Side-chain replacements in a minibinder against an ABM domain protein

The target, from an ABM domain-containing protein of Actinomycetes: MIYEYAYLYITRGREAEFERALVAASPILRSAEGCRSVDLYRDVEAEGPYLLRVGWASLEDHVEKFPKSKQAPEFAAAIEHFFDREPTLRHFDSQPVGAGIG

The starting binder, 91 residues long: NKKKMTEEEAEELRKWKKELEEEIKYLEKKVKKLLEIIRIVKELNGGGGNEELDEIIRVLKQITYRHLTQIFINKIMLMRAERFLREYANQ

The predicted pose of the binder on its target:
Amino acid sequence: MIYEYAYLYITRGREAEFERALVAASPILRSAEGCRSVDLYRDVEAEGPYLLRVGWASLEDHVEKFPKSKQAPEFAAAIEHFFDREPTLRHFDSQPVGAGIG
Amino acid sequence: NKKKMTEEEAEELRKWKKELEEEIKYLEKKVKKLLEIIRIVKELNGGGGNEELDEIIRVLKQITYRHLTQIFINKIMLMRAERFLREYANQ
């Protein structure tokens, strides 16, 4: 399993509206083949940025399948108007290094 | 007050939109080639067990995934640019 971490920059003053829109649109992502989870987090060190964490069964299948799916443009259309700049996306193995360092 | 986009800004956005479209096409072509190379190396590896060929496949997949991620981002930004241009045309 892979986690997709999307750092999103939201237009100042639209944060509450964005949160409601993302929550309402999250079923679109969850209906995509191989999507296992969708979680949204506020940045505590800055106003406006968010971290969206999406769990995927396989990154290989999803980076090839999701962009061609009907879900991709539907999800993007629900949230893109809140962005004030380009998102940053990175992908990580879901298995913690050393079985949860500690 | 919300600032309206000027014709000069709209022209810059049209240029940016075209650049996004061109980059998407370029990256899609590269991904197609990378996926074909991966398939060939997998055939040489006979289902796994050759450490050197496994490492080559891993690196090729990393490059491929980075390109696919950029394509996805570019498509979102393209949708955003198209929305701004529609709004400008209707003002």
């Amino acid at each position: 399993m892979i986690y997709e971490y999307a750092y999103l920059y939201i237009t100042r003053g639209r944060e509450a509206e964005f949160e409601r829109a993302l929550v309402a649109a999250s079923p679109i992502l969850r209906s995509a083949e191989g999507c296992r989870s969708v979680d949204l987090y506020r940045d505590v060190e800055a106003e406006g940025p968010y971290l969206l964490r999406v769990g995927w069964a396989s990154l290989e299948d999803h980076v090839e399948k999701f962009p061609k799916s009907k879900q991709a443009p539907e999800f993007a259309a629900a949230i893109e108007h809140f962005f004030d700049r380009e998102p940053t996306l990175r992908h990580f193995d879901s298995q913690p290094v050393g079985a949860g360092i500690g | 007050n919300k600032k309206k986009m000027t014709e000069e800004e709209a022209e810059e956005l049209r240029k940016w939109k075209k650049e996004l479209e061109e980059e998407i096409k370029y990256l899609e072509k590269k991904v197609k080639k990378l996926l074909e190379i991966i398939r060939i190396v997998k055939e040489l590896n006979g289902g796994g067990g050759n450490e050197e060929l496994d490492e080559i496949i891993r690196v090729l997949k990393q490059i491929t995934y980075r390109h696919l991620t950029q394509i996805f981002i570019n498509k979102i930004m393209l949708m955003r640019a198209e929305r701004f241009l529609r709004e400008y045309a209707n003002q």

The site combines helical target residues between L59 and H81, a loop from F83 to P87, and a strand from L89 to H91. It offers hydrophobic side chains (V63, F66, F83, L89) among acidic ones (E60, E64, E80, E86), and the binder lays its second helix across them. All structures and outcomes here are computed predictions, not experimental results. Each mutant is made from, and compared with, the best design so far, initially the starting binder. Replacements are always in the binder.

1. Does K61H+R83H represent an improvement in binding? No, a large regression is predicted. In the starting design, binder K61 and R83 form salt bridges with target E60 and E80 at opposite ends of the interface. The mutant cannot be placed reliably. Histidine is shorter and mostly uncharged, but neither replacement is tested alone, so the cause stays open.

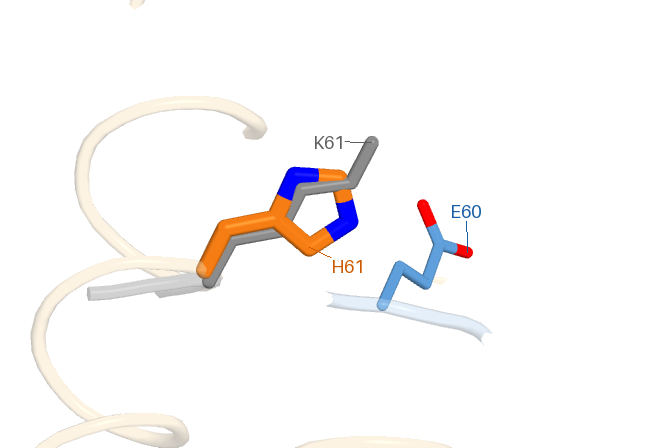
K61H near target E60, with the mutant laid onto the earlier pose, the old side chain gray, the new one orange and the target residue blue. Dashes in these pictures mark polar contacts in a single prediction; the description keeps to bonds found in a majority of the models.

2. Is the binder improved by I73M+M79F? It appears not; predicted binding worsens sharply. Binder I73 rests against target E86 and L89, and M79 lies along target P73, A76, A77 and E80. No dependable complex emerges for the mutant. Both replacements stay hydrophobic, which suggests that shape matters in at least one of these places.

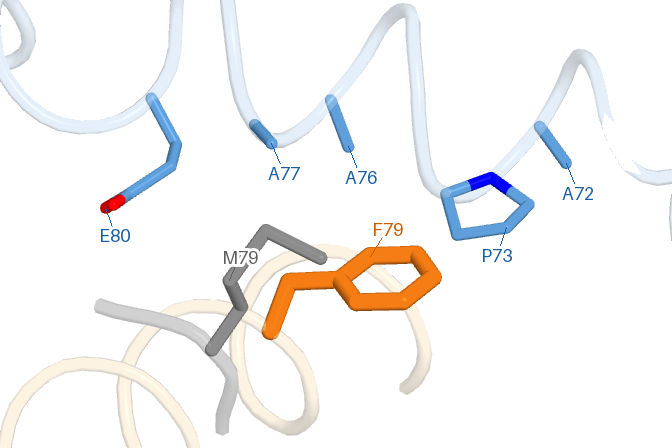
M79F beside target P73, A76, A77 and E80.

3. What is the binding outcome of R80E? A large predicted reduction. Binder R80 lies against target E80 and hydrogen-bonds to the backbone of target F83. Glutamate cannot donate that bond and brings negative charge to an acidic patch, which may be why the mutant finds no convincing position.

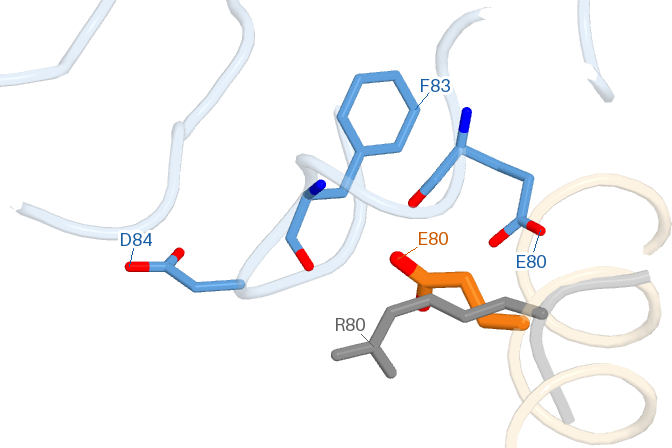
R80E laid onto the earlier pose, near target E80, F83 and D84.

4. Does L35F+R83H bind more tightly or more loosely than the best design so far? More tightly, by prediction, and both replacements are carried forward. On the binder's first helix, L35 only grazes target E64, and F35 has no lasting contact. Binder H83 stays against target E80 and H81, trading the salt bridge to E80 for a hydrogen bond. Elsewhere, binder Y65 gains packing and a hydrogen bond with target E64, binder F84 meets target H81, and binder K61 loses its salt bridge. The gain may reflect this wider adjustment, and neither replacement can take sole credit.

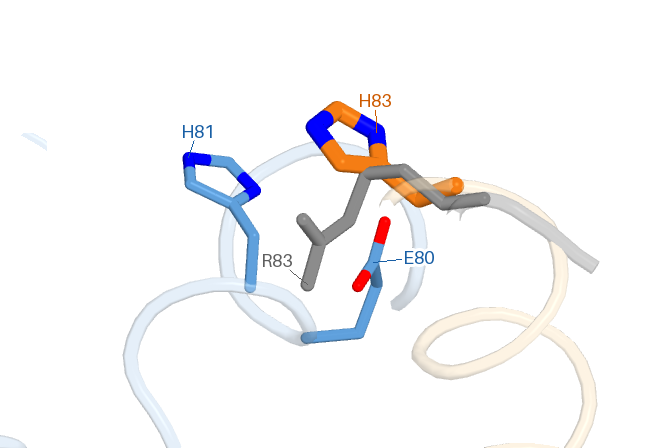
R83H beside target E80 and H81.

5. Does Y65R+F84H improve binding to the target? No, the computed result is a large regression. Binder Y65 covers target L59, V63 and E64, hydrogen-bonding to the last, while binder F84 touches target H81. The mutant's placement is uncertain. Both new side chains are more polar, so lost hydrophobic packing at either position is a plausible cause.

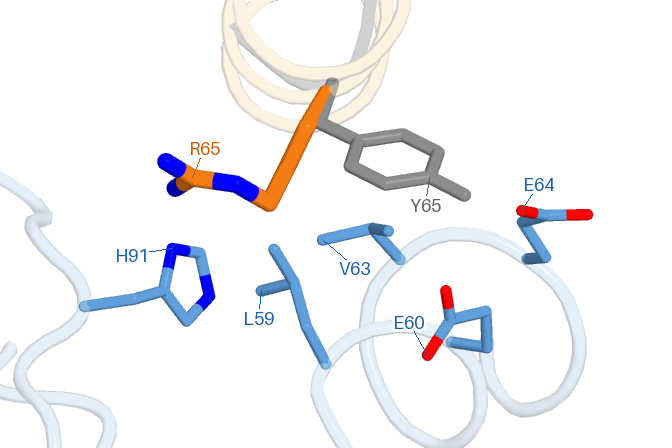
Y65R laid onto the earlier pose, near target L59, E60, V63 and E64.

6. Is the binder improved by I73L? It appears not; modelled binding is far worse. Binder I73 sits against target E86 and L89, where loop leads into strand, and with leucine no reliable arrangement is found. The two side chains are equal in size, so the fit seems to depend on where they branch.

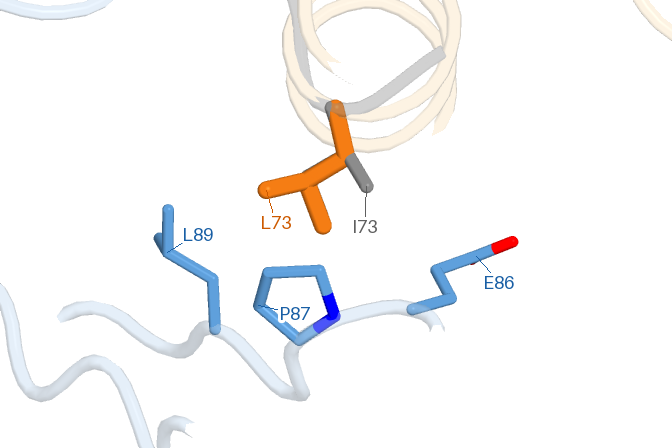
I73L laid onto the earlier pose, near target E86, P87 and L89.

7. What does I73M+I76R do to binding? A steep reduction is expected. Binder I73 contacts target E86 and L89, and I76 contacts target F83, whereas the mutant has no well-defined interface. Arginine puts a charge beside a hydrophobic patch, but I73M also appears in mutant 2, and either replacement could be responsible.

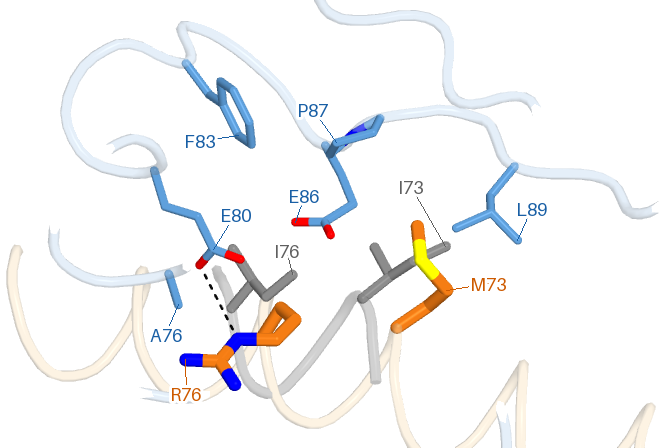
I73M+I76R among target E80, F83, E86 and L89.

8. Would L68R+M77W hold the target more tightly or more loosely? Far more loosely, according to the prediction. Binder L68 leans on target V63 and M77 on target E86; the mutant's contacts cannot be assigned with confidence. A charge against valine or a bulky ring against the loop could each spoil the fit.

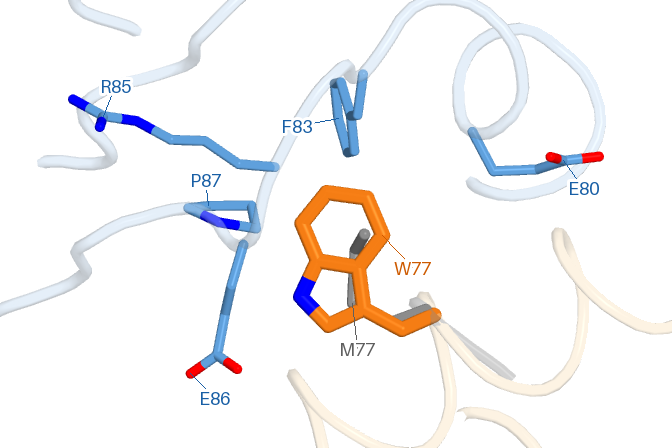
M77W laid onto the earlier pose, near target F83, R85, E86 and P87.

9. Does W16R represent an improvement in binding? Yes, a predicted improvement, and it joins L35F+R83H in the best design so far. W16, on the binder's first helix, makes no persistent contact with the target, whereas R16 forms a salt bridge with target E86. The long, positive side chain probably helps by reaching an acidic residue while leaving the second helix's packing intact.

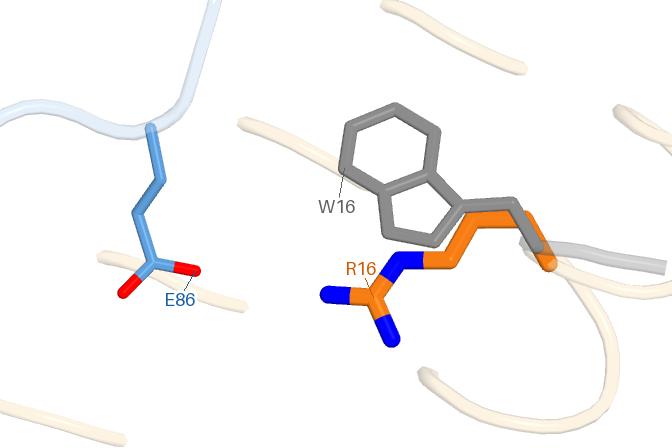
W16R beside target E86.

10. Is the binder improved by R80Y+H83Y? It appears not; computed binding falls a long way. Binder R80 lies against target E80 and F83 and bonds to the latter's backbone, while binder H83 touches target H81. The mutant yields no trustworthy complex. Losing arginine's reach and charge would fit mutant 3, although H83Y may contribute.

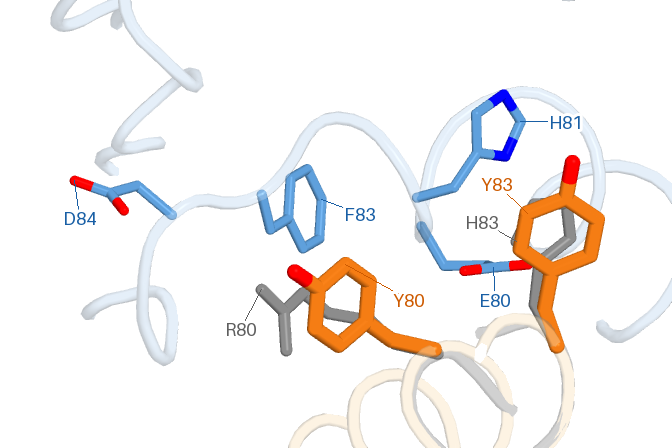
R80Y+H83Y laid onto the earlier pose, near target E80, H81, F83 and D84.

11. What is the binding outcome of F35K+F72W? A predicted improvement, so both replacements are kept. Binder F35, which by now rests on target E64, gives way to a lysine that forms a salt bridge with it. Binder F72 touches target H62, F66 and L89; the larger W72 keeps F66 and exchanges the others for target A72. Binder L68 and I76 also gain contact with target E64 and E80, respectively. Charge pairing and a broader aromatic face may both help, but their shares cannot be separated.

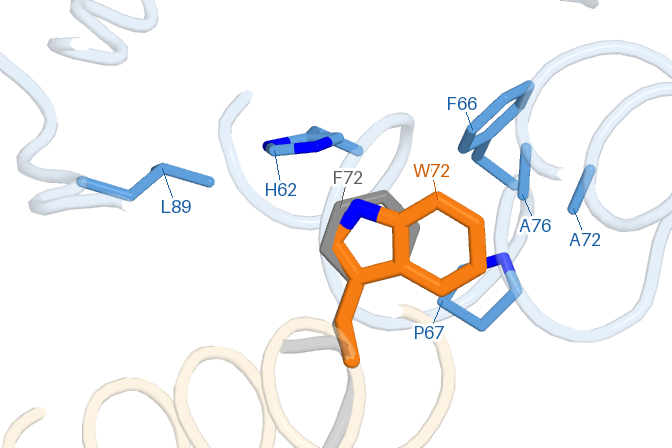
F72W among target H62, F66, A72 and L89.

12. Does I73F bind more tightly or more loosely than the best design so far? Much more loosely, in the model. The binder's isoleucine fits against target E86 and L89, while the phenylalanine mutant has no clear position. Taken with I73L, this suggests that a hydrophobic side chain is not enough here without isoleucine's shape.

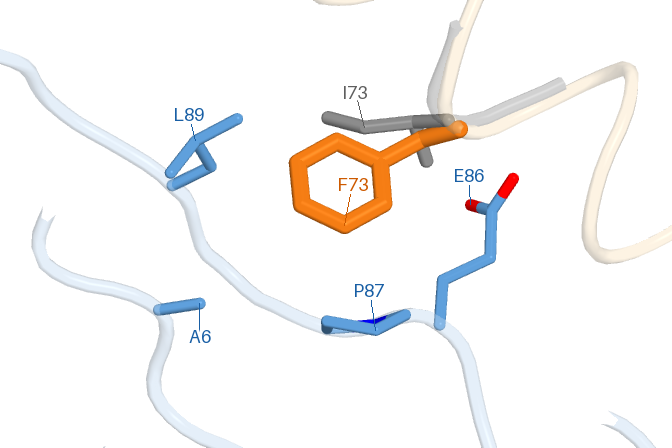
I73F beside target A6, E86, P87 and L89.

13. Does R80Y on its own improve binding? No, a large regression is predicted. Binder R80 supplies packing against target E80 and F83 and a backbone hydrogen bond, and with tyrosine no credible interface appears. This replacement is therefore damaging without H83Y. A rigid, neutral ring presumably cannot reproduce arginine's reach into the loop.

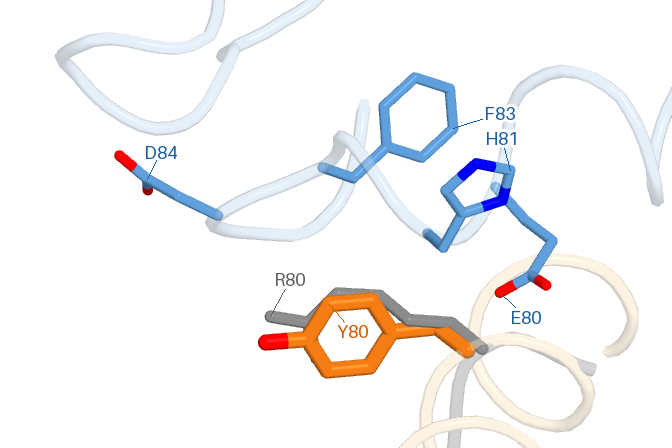
R80Y beside target E80, H81, F83 and D84.

14. Is the binder improved by M79I? It appears not; predicted binding worsens. Binder M79 lies along target A76, A77 and E80. The mutant sits differently, with I79 against target V63, L89 and H91. Flexible, unbranched methionine may suit the surface formed by the two alanines better, though the changed pose makes a local explanation uncertain.

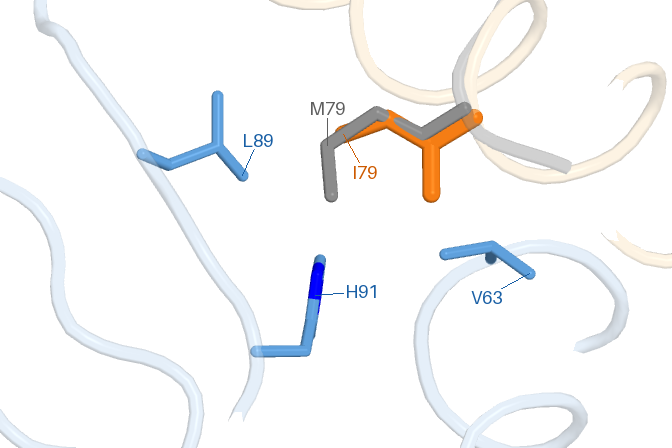
M79I near target V63, L89 and H91, with the old binder laid onto the new pose.

15. What happens to binding with T69D+H83R? The model gives a reduction. Binder T69 nestles against target L89 and H91, whereas D69 only hydrogen-bonds to H91. Binder R83 keeps the packing against target E80 and H81, regains the salt bridge to E80 and bonds to the backbone of target A77. Binder W72 also reaches target A76. These added contacts do not explain the decline. Aspartate's lost packing and the cost of partly burying its charge may outweigh them, but its effect is not isolated.

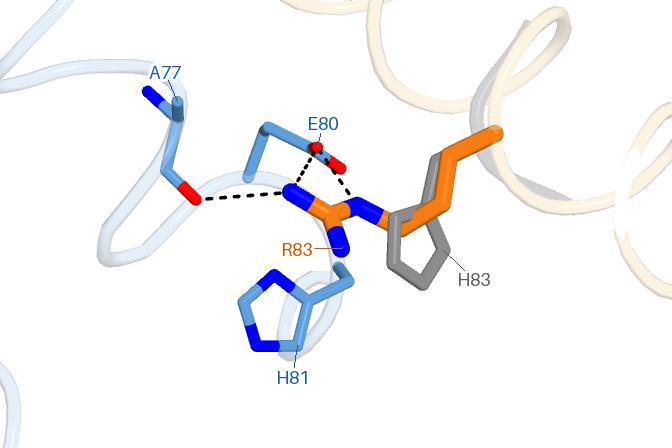
H83R beside target A77, E80 and H81.

16. Would L68M+F84S bind more tightly or more loosely? More loosely, as computed. Binder M68 retains leucine's contacts with target V63 and E64, but the small S84 loses phenylalanine's contact with target H81. Binder H83 gains a hydrogen bond to target E80, while binder I76 and M77 part from target E80 and R85, respectively. The missing ring is a plausible cause, though L68M cannot be ruled out.

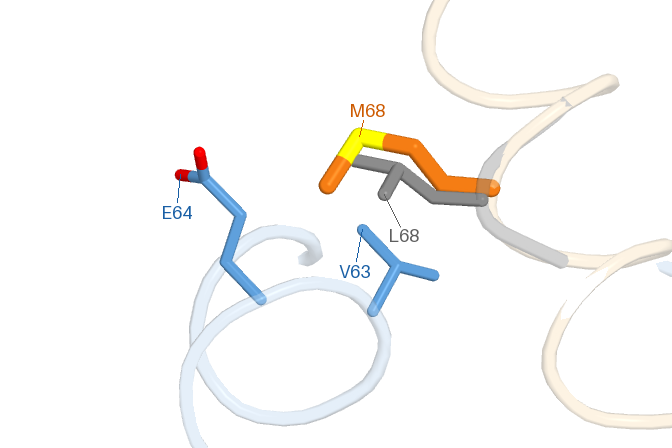
L68M beside target V63 and E64.

17. Does I76Y represent an improvement in binding? No, the prediction is a severe regression. Binder I76 sits in the middle of the interface against target E80 and F83, and the mutant cannot be positioned with any certainty. Tyrosine, like the arginine in mutant 7, is longer and more polar, so this spot probably prefers a compact hydrophobic group.

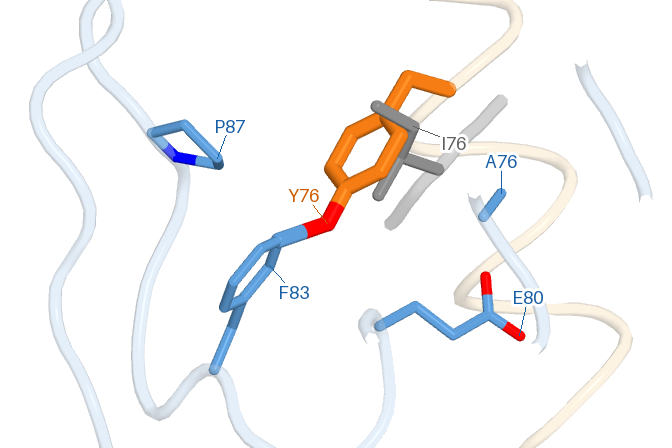
I76Y among target A76, E80, F83 and P87.

18. Is the binder improved by L68Y? It appears not; expected binding worsens greatly. Binder L68 contacts target V63 and E64. In the mutant the binder lies another way, with Y68 against the target loop from F83 to E86 and hydrogen-bonded to the backbone of D84. The ring may be too large for leucine's place, and its new contacts belong to a different, less favored arrangement.

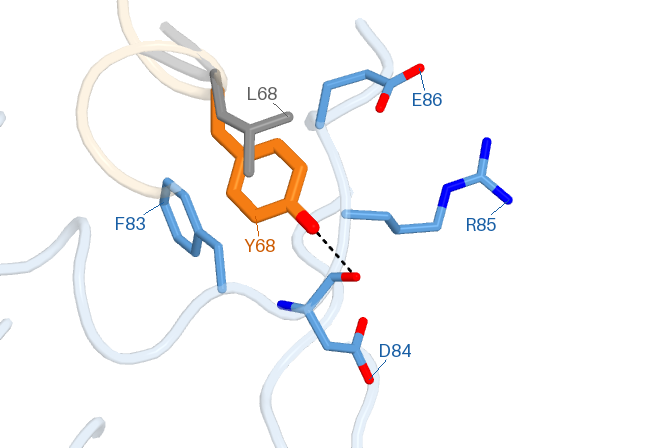
L68Y near target F83, D84, R85 and E86, with the old binder laid onto the new pose.

19. What is the binding outcome of Y65Q+R80Y? A large predicted reduction. Binder Y65 at this stage covers target L59, E60 and V63 and hydrogen-bonds to E60, while binder R80 holds target E80 and F83. No reliable complex is obtained for the mutant. Since R80Y is already very damaging alone, the result says little about glutamine at position 65.

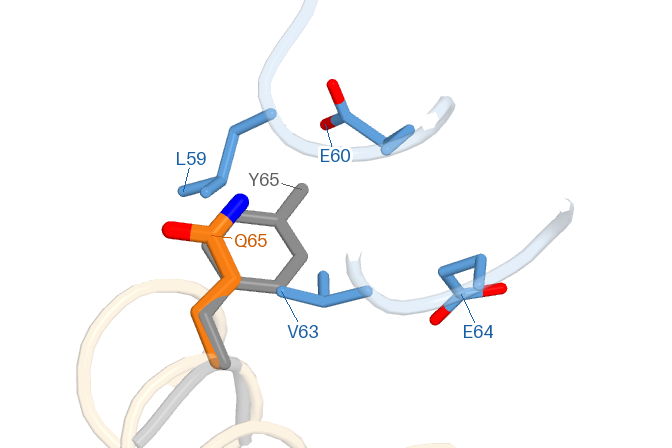
Y65Q laid onto the earlier pose, near target L59, E60, V63 and E64.

The best design overall is mutant 11, which differs from the start by W16R+L35K+F72W+R83H. It is predicted to bind far better than the starting binder, and its interface is modelled with confidence.

Its sequence: NKKKMTEEEAEELRKRKKELEEEIKYLEKKVKKLKEIIRIVKELNGGGGNEELDEIIRVLKQITYRHLTQIWINKIMLMRAEHFLREYANQ

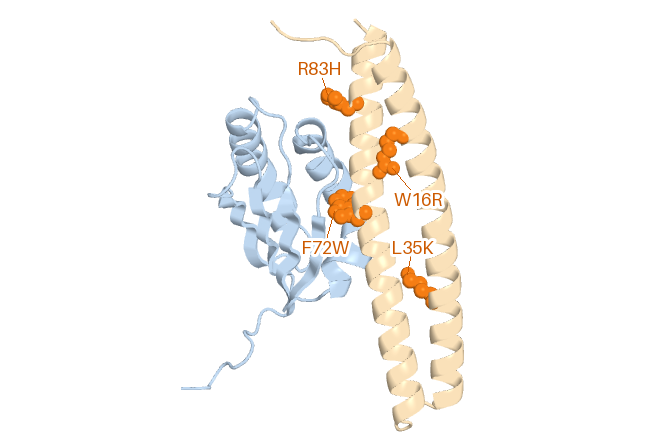
The whole final complex, with the target pale blue, the binder pale orange and the side chains that differ from the start as orange spheres.

Against this target, the predictions favor a closely fitted, largely hydrophobic face on the binder's second helix. Binder Y65 and L68 cover target V63, the aromatic W72 meets target F66 and A72, and the branched T69 and I73 meet target L89. Further along the binder, compact I76 lies on target F83, flexible M79 on target A76 and A77, and the rings of H83 and F84 on target H81. Single replacements support L68, I73, I76 and M79; the preferences at 65, 69, 72, 83 and 84 rest on paired replacements and are less certain.

Around that face, the predictions favor long, positive side chains in particular places: binder R80 at the backbone of target F83, R16 opposite target E86 and, on paired evidence, K35 opposite target E64. Salt bridges alone are an incomplete guide, since the favored design does without the starting ones at binder positions 61 and 83. What the predictions argue against is reshaping binder I73 or M79, even conservatively, putting a bulky tyrosine at 68 or 76, giving up arginine at 80 for an acidic or aromatic residue and, more tentatively, introducing charge at the packing positions 65, 68, 69 and 76.